# An antibody Fv against an exposed loop of HU-beta

An aspartate sits at the center of this site on the DNA-binding protein HU-beta, from the Terrabacteria group, in a short loop flanked by lysines. All structures and effects on binding described here are computed, not measured.

Target: MNQRELAWQVAKQLDYNKADVEEIIDCFLRNITTAMAAGEKVRLVGFGIFETHNRAGREGRNPQTGEKIFIPETKTPAFIAGRVLKDAVKHTPQTETPPLS

Starting Fv: VH: DVQLQESGPSLVKPSQTLSLTCSVTGDTKNVYSWSWIRKFPGNRLEYMGYVHDDGDTFYNPSLKSRISITRDTSKNQYYLDLNSVTTEDTATYYCANGNHQYWGQGTLVTVSA VL: DIVLTQSPATLSVTPGNSVSLSCRASQSVFSLLHWYQQKSHESPRLLIKAASTLMSGIPSRFSGSGSGTDFTLSINSVETEDFGMYFCQQYLTFPKTFGGGTKLEIK

Here is the predicted structure of the unmutated complex.
Amino acid sequence: MNQRELAWQVAKQLDYNKADVEEIIDCFLRNITTAMAAGEKVRLVGFGIFETHNRAGREGRNPQTGEKIFIPETKTPAFIAGRVLKDAVKHTPQTETPPLS
Amino acid sequence: DVQLQESGPSLVKPSQTLSLTCSVTGDTKNVYSWSWIRKFPGNRLEYMGYVHDDGDTFYNPSLKSRISITRDTSKNQYYLDLNSVTTEDTATYYCANGNHQYWGQGTLVTVSA
Amino acid sequence: DIVLTQSPATLSVTPGNSVSLSCRASQSVFSLLHWYQQKSHESPRLLIKAASTLMSGIPSRFSGSGSGTDFTLSINSVETEDFGMYFCQQYLTFPKTFGGGTKLEIK
């Protein structure tokens, strides 16, 4: 399922214009990106938290030369799933696919 | 407000096609899809499917390929065709908008020899 | 399909008393659940959308609560016009499905 298909499912569930829902979802995702880039957390109740993790600078080695190098501090986006989402995925019905012979 | 009215035959013979019309009046600017729901004797409700204004449809798998939902937006009319009916298709048939805020009055259709 | 189980099937009440109607889903529908009233010889009427949002024009004695699999419709101080059938409906997945209904009747 891609982003457009998800938008269309929402539009059908709620009786909305499909193109309008596509725009809403695009704008929703853009706002999450903008908030995270500004160092804010985005907490979605019943779903999870979007946040940025800082990785401290550390010493490493150049794999080509073996010389010591400094790996600078970086920011990494992360998603921390909430309990409701985790429980829903855990209880998803399993479907057995017959083995190919 | 939106008003819906079902029309069509009240008696259909087994193996024939049940054809119903939903006529819509009022302000539909914020309504984008139209659905059919039926209520069996004994008060069980079944969602049959929808047609969206762009022509996209969904049909309940329980009806398989027997169902067709179509539209004529120039007349503000929406149609249900249910093929190869049996006595088990006896029900009150409702049209409604996609989020089921607006319902027609319902029409009882009896399938009997 | 998601199965919705309503209980009790019939609930007898004296006007003025309060009641609660139950709807249980076979899997989580989150808050994507509607409540409808259907009086004799009438079409269904949407009372509460999204588990807890009271529709415009519906008396404040009606309320909805719950999420996930367990949902409740409450009527404080039942009035004579409240007797009839009550249905829940999930709209998370297609086909949308309805509960079997609860008949609210005069004791």
């Amino acid at each position: 399922m891609n982003q457009r298909e998800l938008a269309w499912q929402v539009a059908k569930q709620l009786d909305y214009n499909k193109a309008d829902v596509e725009e809403i979802i695009d704008c929703f995702l853009r706002n999450i990106t903008t908030a995270m880039a500004a160092g804010e957390k985005v907490r979605l109740v019943g779903f999870g938290i979007f946040e940025t993790h800082n990785r401290a600078g550390r010493e490493g080695r150049n794999p080509q030369t073996g010389e010591k190098i400094f790996i600078p501090e970086t920011k990494t986006p992360a998603f921390i799933a909430g309990r409701v989402l985790k429980d829903a995925v855990k209880h998803t019905p399993q479907t057995e696919t017959p083995p190919l012979s | 407000d939106v008003q819906l009215q079902e029309s069509g035959p009240s008696l259909v013979k087994p193996s024939q096609t049940l054809s119903l019309t939903c006529s819509v009046t009022g302000d539909t600017k914020n309504v984008y899809s139209w659905s059919w729901i039926r209520k069996f004797p004994g008060n069980r409700l079944e969602y049959m499917g929808y047609v969206h204004d762009d022509g996209d449809t969904f049909y309940n798998p329980s009806l398989k390929s027997r169902i067709s939902i179509t539209r004529d937006t120039s007349k503000n009319q929406y149609y249900l065709d249910l093929n190869s009916v049996t006595t088990e298709d006896t029900a009150t048939y409702y049209c409604a908008n996609g989020n089921h805020q607006y319902w027609g009055q319902g029409t009882l259709v009896t399938v009997s020899a | 399909d998601i199965v919705l189980t309503q209980s009790p099937a019939t609930l007898s009440v004296t006007p003025g008393n309060s009641v609660s109607l139950s709807c249980r889903a076979s899997q989580s529908v989150f808050s994507l659940l509607h409540w409808y009233q259907q009086k004799s010889h009438e079409s269904p009427r949407l009372l509460i959308k999204a588990a807890s949002t009271l529709m415009s024009g519906i008396p404040s004695r009606f309320s909805g609560s719950g999420s996930g699999t367990d949902f409740t419709l409450s009527i404080n101080s039942v009035e004579t016009e409240d007797f009839g059938m009550y249905f829940c409906q999930q709209y998370l997945t297609f086909p949308k499905t309805f509960g079997g209904g609860t008949k609210l009747e005069i004791k």

Numbering is sequential along each chain. Binder residues are marked VH or VL; unmarked residues belong to the target.

The central aspartate, Asp15, initially accepts hydrogen bonds from CDR-H1 and CDR-H3. CDR-H2 faces Lys12 and Lys18, while CDR-L3 meets Gln13 and Leu14 at the end of a helix. Each variant is built on, and compared with, the best design so far.

## 1. VH Asp53→Tyr, VL Leu92→Gly, VL Phe94→Asp

VH Asp53 has no stable target contact, VL Leu92 hydrogen-bonds to Gln13 through its backbone, and VL Phe94 lies against Lys12 and Gln13. The modelled interface improves, and all three edits are carried forward. VH Tyr53 grazes Asn17 and Lys18, while VL Gly92 brushes Gln13 and VL Asp94 rests on it. VL Phe30 moves from Val84 to Gly46 and Phe47, a shift that may contribute.

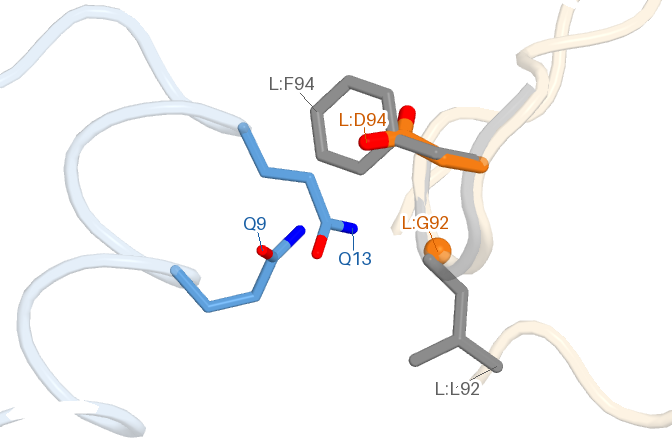
VL Phe94→Asp and Leu92→Gly near Gln9 and Gln13, with old side chains gray, new ones orange and target residues blue. Dashes in these pictures mark polar contacts in a single prediction; a bond that most other predictions lack is treated as absent in the text.

## 2. VH Asn99→Arg, VL Gly92→Leu, VL Asp94→Phe

The VH Asn99 backbone bonds to Asp15; both VL residues touch Gln13. The calculation disfavors this variant. VH Arg99 bonds to Tyr16 and the Leu14 and Asp15 backbone, and VL Leu92 regains its Gln13 bond. However, VL Phe94 finds no steady partner and VL Phe30 leaves Gly46 and Phe47, losses that may outweigh the gains.

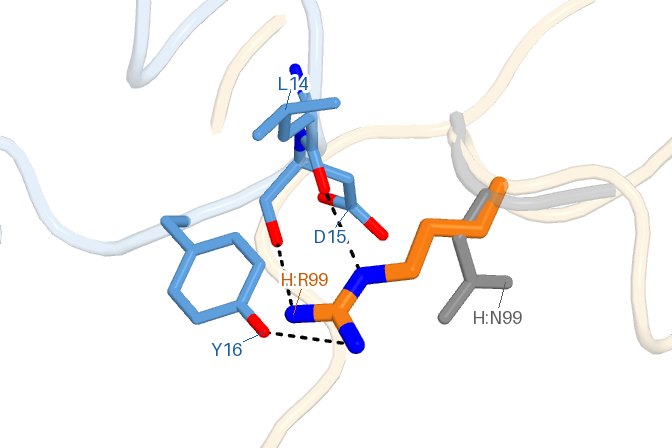
VH Asn99→Arg with Leu14, Asp15 and Tyr16.

## 3. VH Tyr32→Gln, VH Asp56→Lys, VL Gly92→Asn

VH Tyr32 covers Asp15, Tyr16 and Asn17, VH Asp56 forms salt bridges with both lysines, and VL Gly92 skims Gln13. The modelled interface deteriorates sharply, with no reliable pose. Losing the ring and placing a positive charge beside two lysines are both plausible causes.

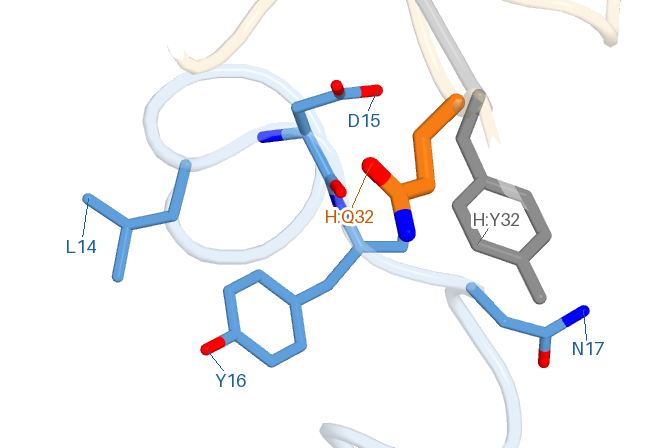
VH Tyr32→Gln, overlaid on the earlier pose, with Leu14, Asp15, Tyr16 and Asn17.

## 4. VH Tyr50→Phe, VH Asp56→Asn, VH Gly98→Ser

VH Tyr50 rests on Lys12, VH Asp56 pairs with both lysines, and the VH Gly98 backbone bonds to Asp15. This variant underperforms badly in silico and cannot be placed with confidence. Removal of the charge at VH 56 is again a suspect, although it is not tested alone.

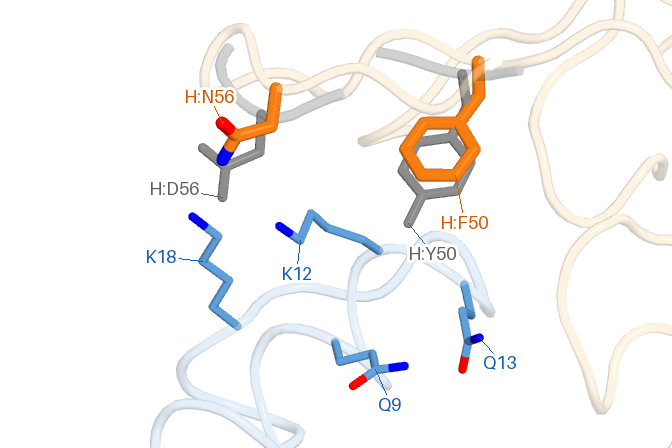
VH Asp56→Asn and Tyr50→Phe with Gln9, Lys12, Gln13 and Lys18.

## 5. VH Ser33→Asp, VH Tyr53→Leu, VL Thr93→Ile

VH Ser33 bonds to Asp15 through both backbone and hydroxyl. VH Tyr53 lightly touches Asn17 and Lys18, as VL Thr93 does Gln13. The combination is disfavored. VH Asp33 keeps the backbone bond but replaces a donor with a negative charge beside Asp15, probably causing repulsion. Neither new aliphatic residue holds a contact.

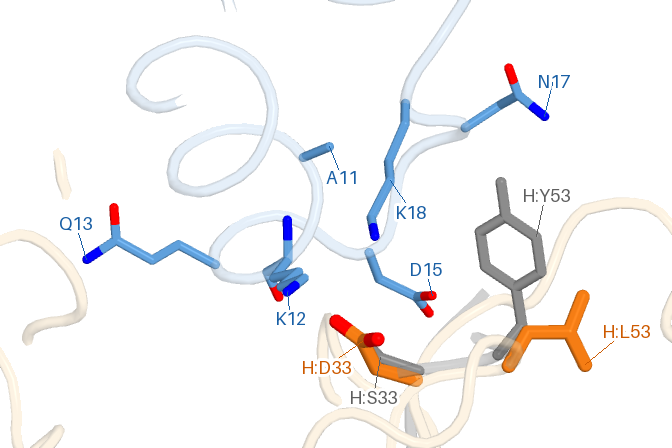
VH Ser33→Asp and Tyr53→Leu with Lys12, Asp15, Asn17 and Lys18.

## 6. VH Ser33→Asn

This edit alone replaces the hydroxyl that bonds to Asp15. The modelled interface is essentially unchanged, and serine stays. VH Asn33 retains the backbone bond to Asp15 and adds a bond to the Lys12 backbone, apparently an even exchange.

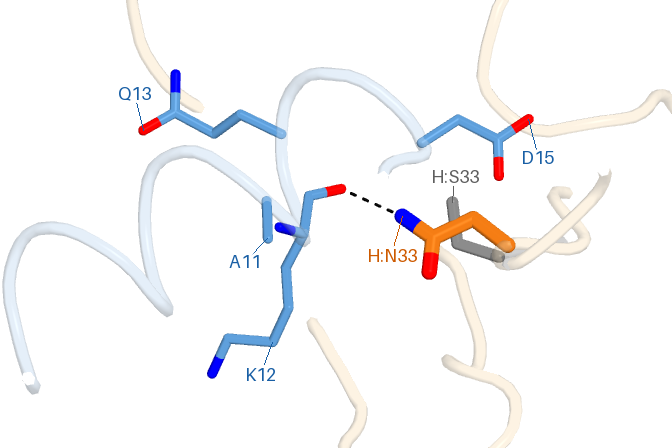
VH Ser33→Asn with Ala11, Lys12, Gln13 and Asp15.

## 7. VH Tyr32→Arg, VH Ser33→His, VH Tyr53→Arg

VH Tyr32 and Ser33 together grip Asp15, while VH Tyr53 lies at the edge of Asn17 and Lys18. The calculation strongly disfavors the variant and yields no dependable pose. Histidine may crowd Asp15, and the arginines add positive charge near a lysine-rich surface.

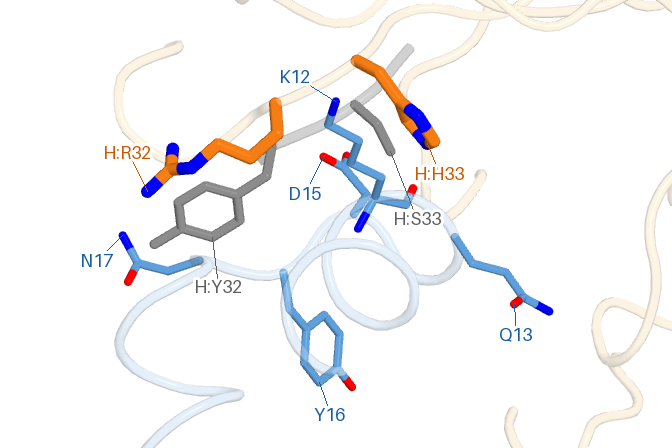
VH Tyr32→Arg and Ser33→His with Asp15, Tyr16 and Asn17.

## 8. VH Tyr32→Thr, VH Ser33→Tyr, VH Tyr53→Glu

The same residues, facing Asp15 through Lys18, are replaced differently. In silico performance falls steeply, and the binding mode is uncertain. An acid should suit Lys18, so the likelier problem is CDR-H1, where a ring and a small side chain have effectively traded places.

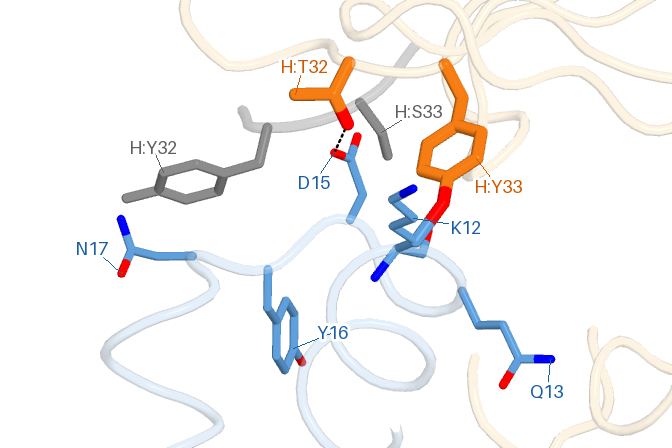
VH Ser33→Tyr and Tyr32→Thr with Lys12, Asp15, Tyr16 and Asn17.

## 9. VH Tyr32→His, VH His52→Tyr, VL Asp94→Phe

VH Tyr32 covers Asp15 through Asn17, VH His52 contacts both lysines and the Tyr16 backbone, and VL Asp94 meets Gln13. The result is about level, and the edits are not kept. VH His32 and Tyr52 add bonds to the Asp15 and Lys18 backbone, respectively, and VL Phe94 still meets Gln13. VH Asp56 loses its Lys18 salt bridge. Opposing effects may cancel.

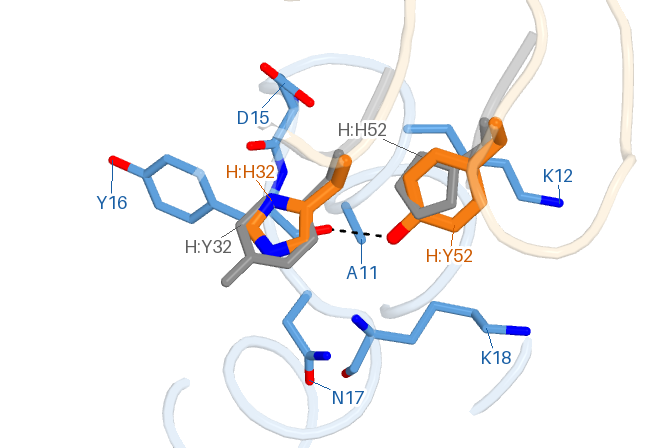
VH His52→Tyr and Tyr32→His with Lys12, Asp15, Tyr16, Asn17 and Lys18.

## 10. VH Tyr50→Asp

The VH Tyr50 ring lies against Lys12. With aspartate in its place, the modelled interface deteriorates. VH Asp50 scarcely reaches the lysine, and VL Asp94 and Lys96 lose their Gln13 contacts. Reach and packing seem to matter more here than complementary charge.

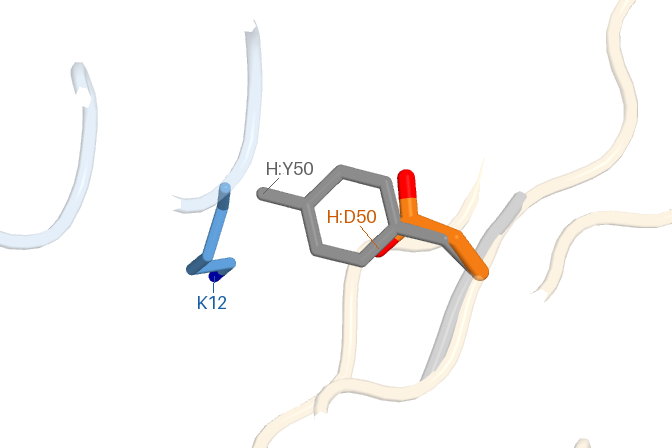
VH Tyr50→Asp with Lys12, the old binder overlaid on the new pose.

## 11. VH Tyr50→Phe, VH Asn99→Ser, VL Gly92→Asn

These residues contact Lys12, Asp15 and, faintly, Gln13, respectively. The variant underperforms in silico. VH Phe50 preserves the Lys12 packing and VL Asn92 gains a backbone bond to Gln13, but VH 98 and 99 both lose their bonds to Asp15. As in variant 2, VL Phe30 leaves Gly46 and Phe47, suggesting that glycine at VL 92 accommodates that contact.

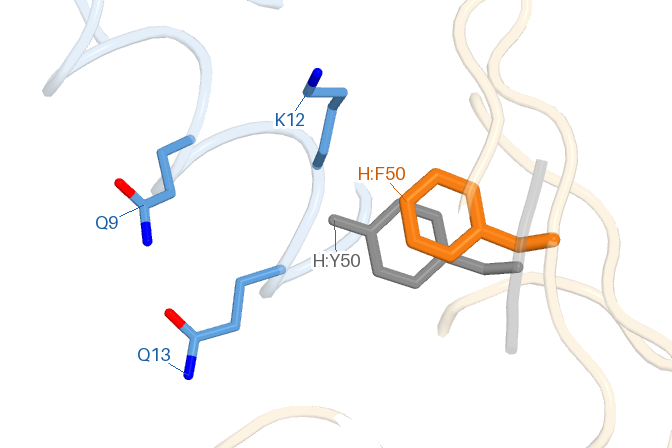
VH Tyr50→Phe with Gln9, Lys12 and Gln13.

## 12. VH His52→Tyr

VH His52 lies against Lys12 and Lys18 and bonds to the Tyr16 backbone. The edit is favored by the calculation and is retained. VH Tyr52 keeps those contacts, reaches Ala11 and bonds to the Lys18 backbone. The larger ring probably fills the space between the lysines better, offsetting the lost VH Asp56–Lys18 salt bridge and VL Asp94–Gln13 contact.

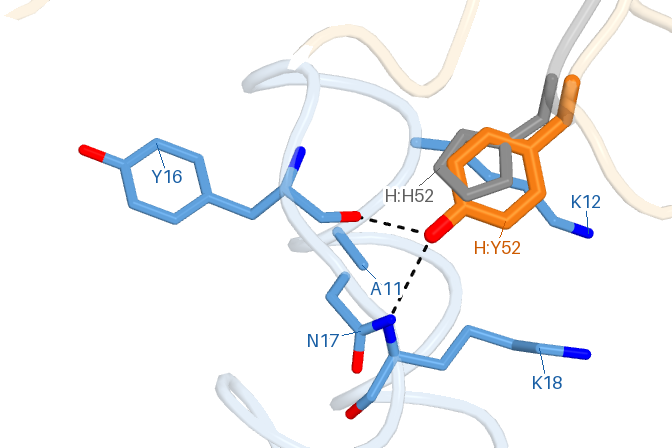
VH His52→Tyr with Ala11, Lys12, Tyr16, Asn17 and Lys18.

## 13. VH Tyr53→Leu

In the best design so far, VH Tyr53 hydrogen-bonds to Asn17. Replacing it makes little computed difference, and tyrosine stays. VH Leu53 has no lasting contact, but VH Asp56 recovers its Lys18 salt bridge, which may compensate.

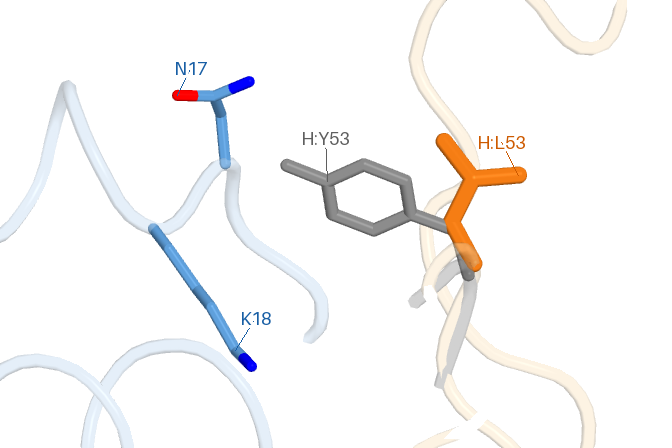
VH Tyr53→Leu with Asn17 and Lys18.

## 14. VH Tyr32→His, VH Gly98→Phe, VH Asn99→Arg

VH Tyr32 covers Asp15 through Asn17, the VH Gly98 backbone bonds to Asp15, and VH Asn99 now only brushes Leu14 and Asp15. This variant outperforms in silico and becomes the best design so far. VH His32 adds a bond to the Asp15 backbone, and VH Phe98 trades the glycine's bond for hydrophobic contact with Leu14. VH Arg99 lies against Tyr16 and forms a salt bridge with Asp15, which it lacked in variant 2. No edit can be credited individually.

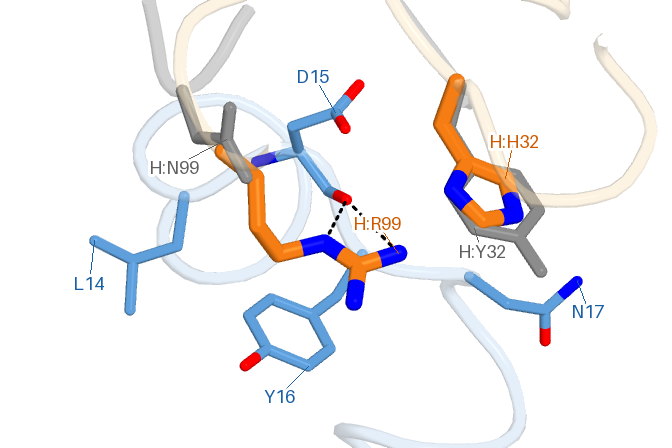
VH Tyr32→His and Asn99→Arg with Leu14, Asp15, Tyr16 and Asn17.

## 15. VH Ser33→Ile

VH Ser33 still bonds to Asp15 through backbone and hydroxyl. Isoleucine is disfavored by the calculation. It keeps the backbone bond and touches Lys12, but its side chain cannot donate a hydrogen bond, and the VH Arg99 salt bridge disappears. A branched hydrocarbon probably suits this charged neighborhood poorly.

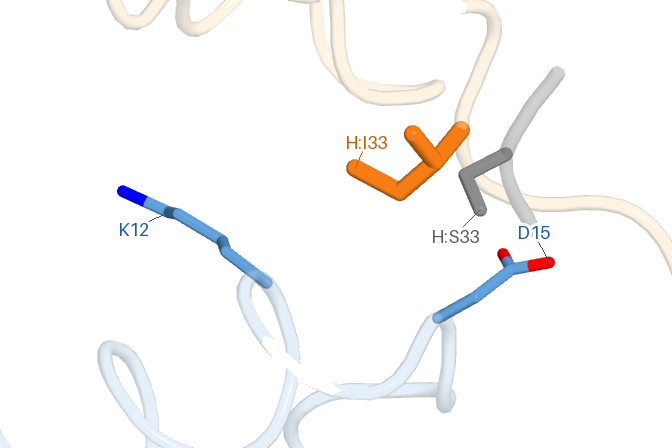
VH Ser33→Ile with Lys12 and Asp15.

## 16. VH Tyr52→Asn, VH Tyr53→Phe, VL Thr93→Glu

VH Tyr52 spans Ala11 and both lysines, VH Tyr53 bonds to Asn17 and the Lys18 backbone, and VL Thr93 grazes Gln13. The modelled interface deteriorates severely, leaving no credible pose. Since VH 53 tolerated leucine, losing the ring at VH 52 is the stronger suspect, though the glutamate may contribute.

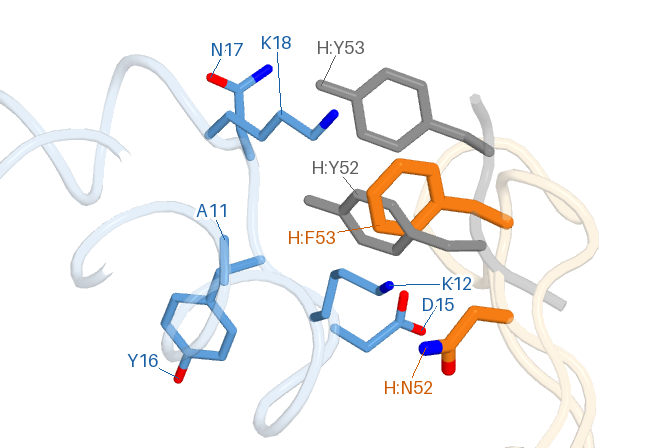
VH Tyr52→Asn and Tyr53→Phe with Ala11, Lys12, Tyr16, Asn17 and Lys18.

## 17. VH His32→Tyr, VH Arg99→Pro, VL Asp94→Phe

VH His32 and Arg99 both bond to Asp15, and VL Asp94 rests on Gln13. The variant is heavily disfavored. VH Tyr32 touches only Tyr16 and Asn17, VH Pro99 packs without bonding, and VH Ser33 loses its backbone bond. VL Phe94 reaches Lys12 and VL Lys96 gains a salt bridge with Asp15, but these apparently cannot replace the VH network around it.

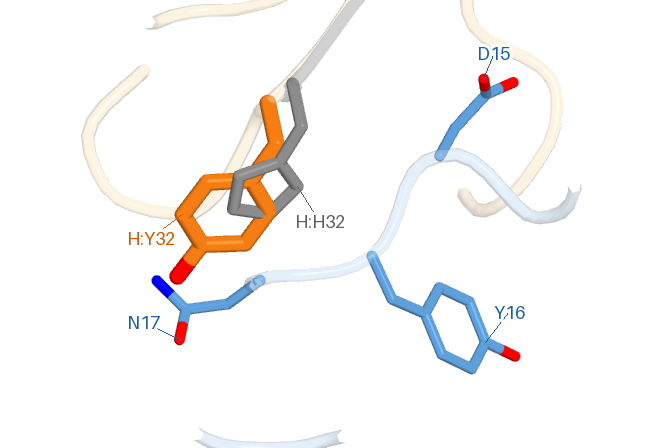
VH His32→Tyr with Asp15, Tyr16 and Asn17.

## 18. VH Tyr50→Pro, VL Tyr91→Lys, VL Thr93→Arg

The two tyrosines lie against Lys12 and Leu14, respectively, while VL Thr93 skims Gln13. This variant underperforms by a wide margin, with no trustworthy pose. Two lost rings, a proline that may distort the backbone and added positive charge could each be responsible.

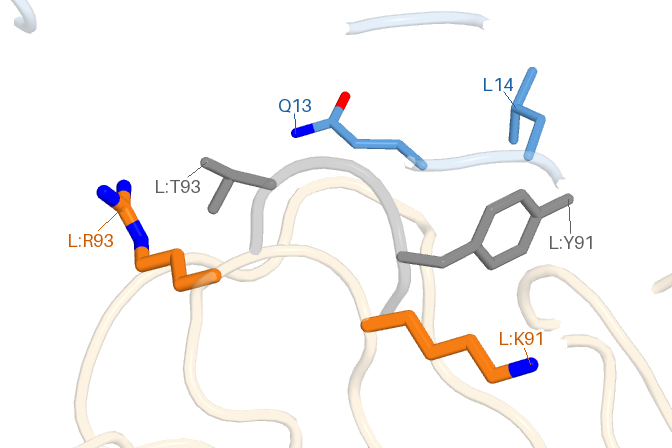
VL Tyr91→Lys and Thr93→Arg with Gln13 and Leu14.

## What the predictions favor

Variant 14, which includes the edits from variants 1 and 12, is the best design overall. Its modelled interface is confident and far outperforms the starting one.

Final Fv: VH: DVQLQESGPSLVKPSQTLSLTCSVTGDTKNVHSWSWIRKFPGNRLEYMGYVYYDGDTFYNPSLKSRISITRDTSKNQYYLDLNSVTTEDTATYYCANFRHQYWGQGTLVTVSA VL: DIVLTQSPATLSVTPGNSVSLSCRASQSVFSLLHWYQQKSHESPRLLIKAASTLMSGIPSRFSGSGSGTDFTLSINSVETEDFGMYFCQQYGTDPKTFGGGTKLEIK

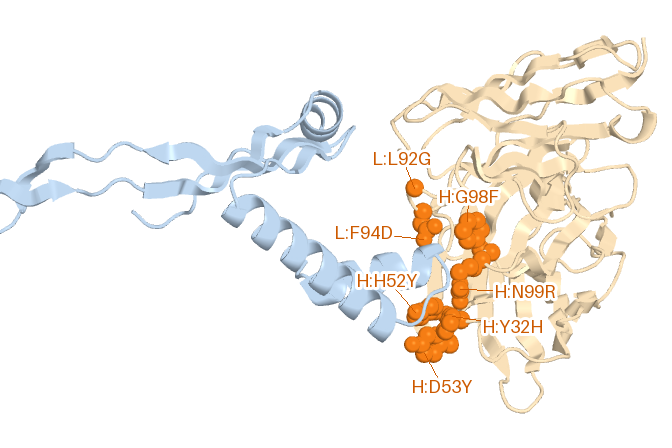
The final complex, with the target pale blue, the binder pale orange and side chains that differ from the start as orange spheres.

The predictions favor surrounding Asp15 with hydrogen-bond donors, here VH His32, Ser33, Asn97 and Arg99. VH 33 appears to need a small, neutral, polar side chain, such as serine or asparagine.

Lys12 and Lys18 are best met by rings at VH 50 and 52, supported by acids at VH 54 and 56. VH 53 is more permissive. VH Phe98 and VL Tyr91 cover Leu14, VL Asp94 and Lys96 meet Gln13, and VL Phe30 rests on Gly46 and Phe47, possibly helped by VL Gly92.

The calculations argue against isoleucine at VH 33 and aspartate at VH 50. Evidence from combined edits also cautions against acidic or aromatic residues at VH 33, removing the ring at VH 32 or 52, losing the charge at VH 56, and proline at VH 50 or 99.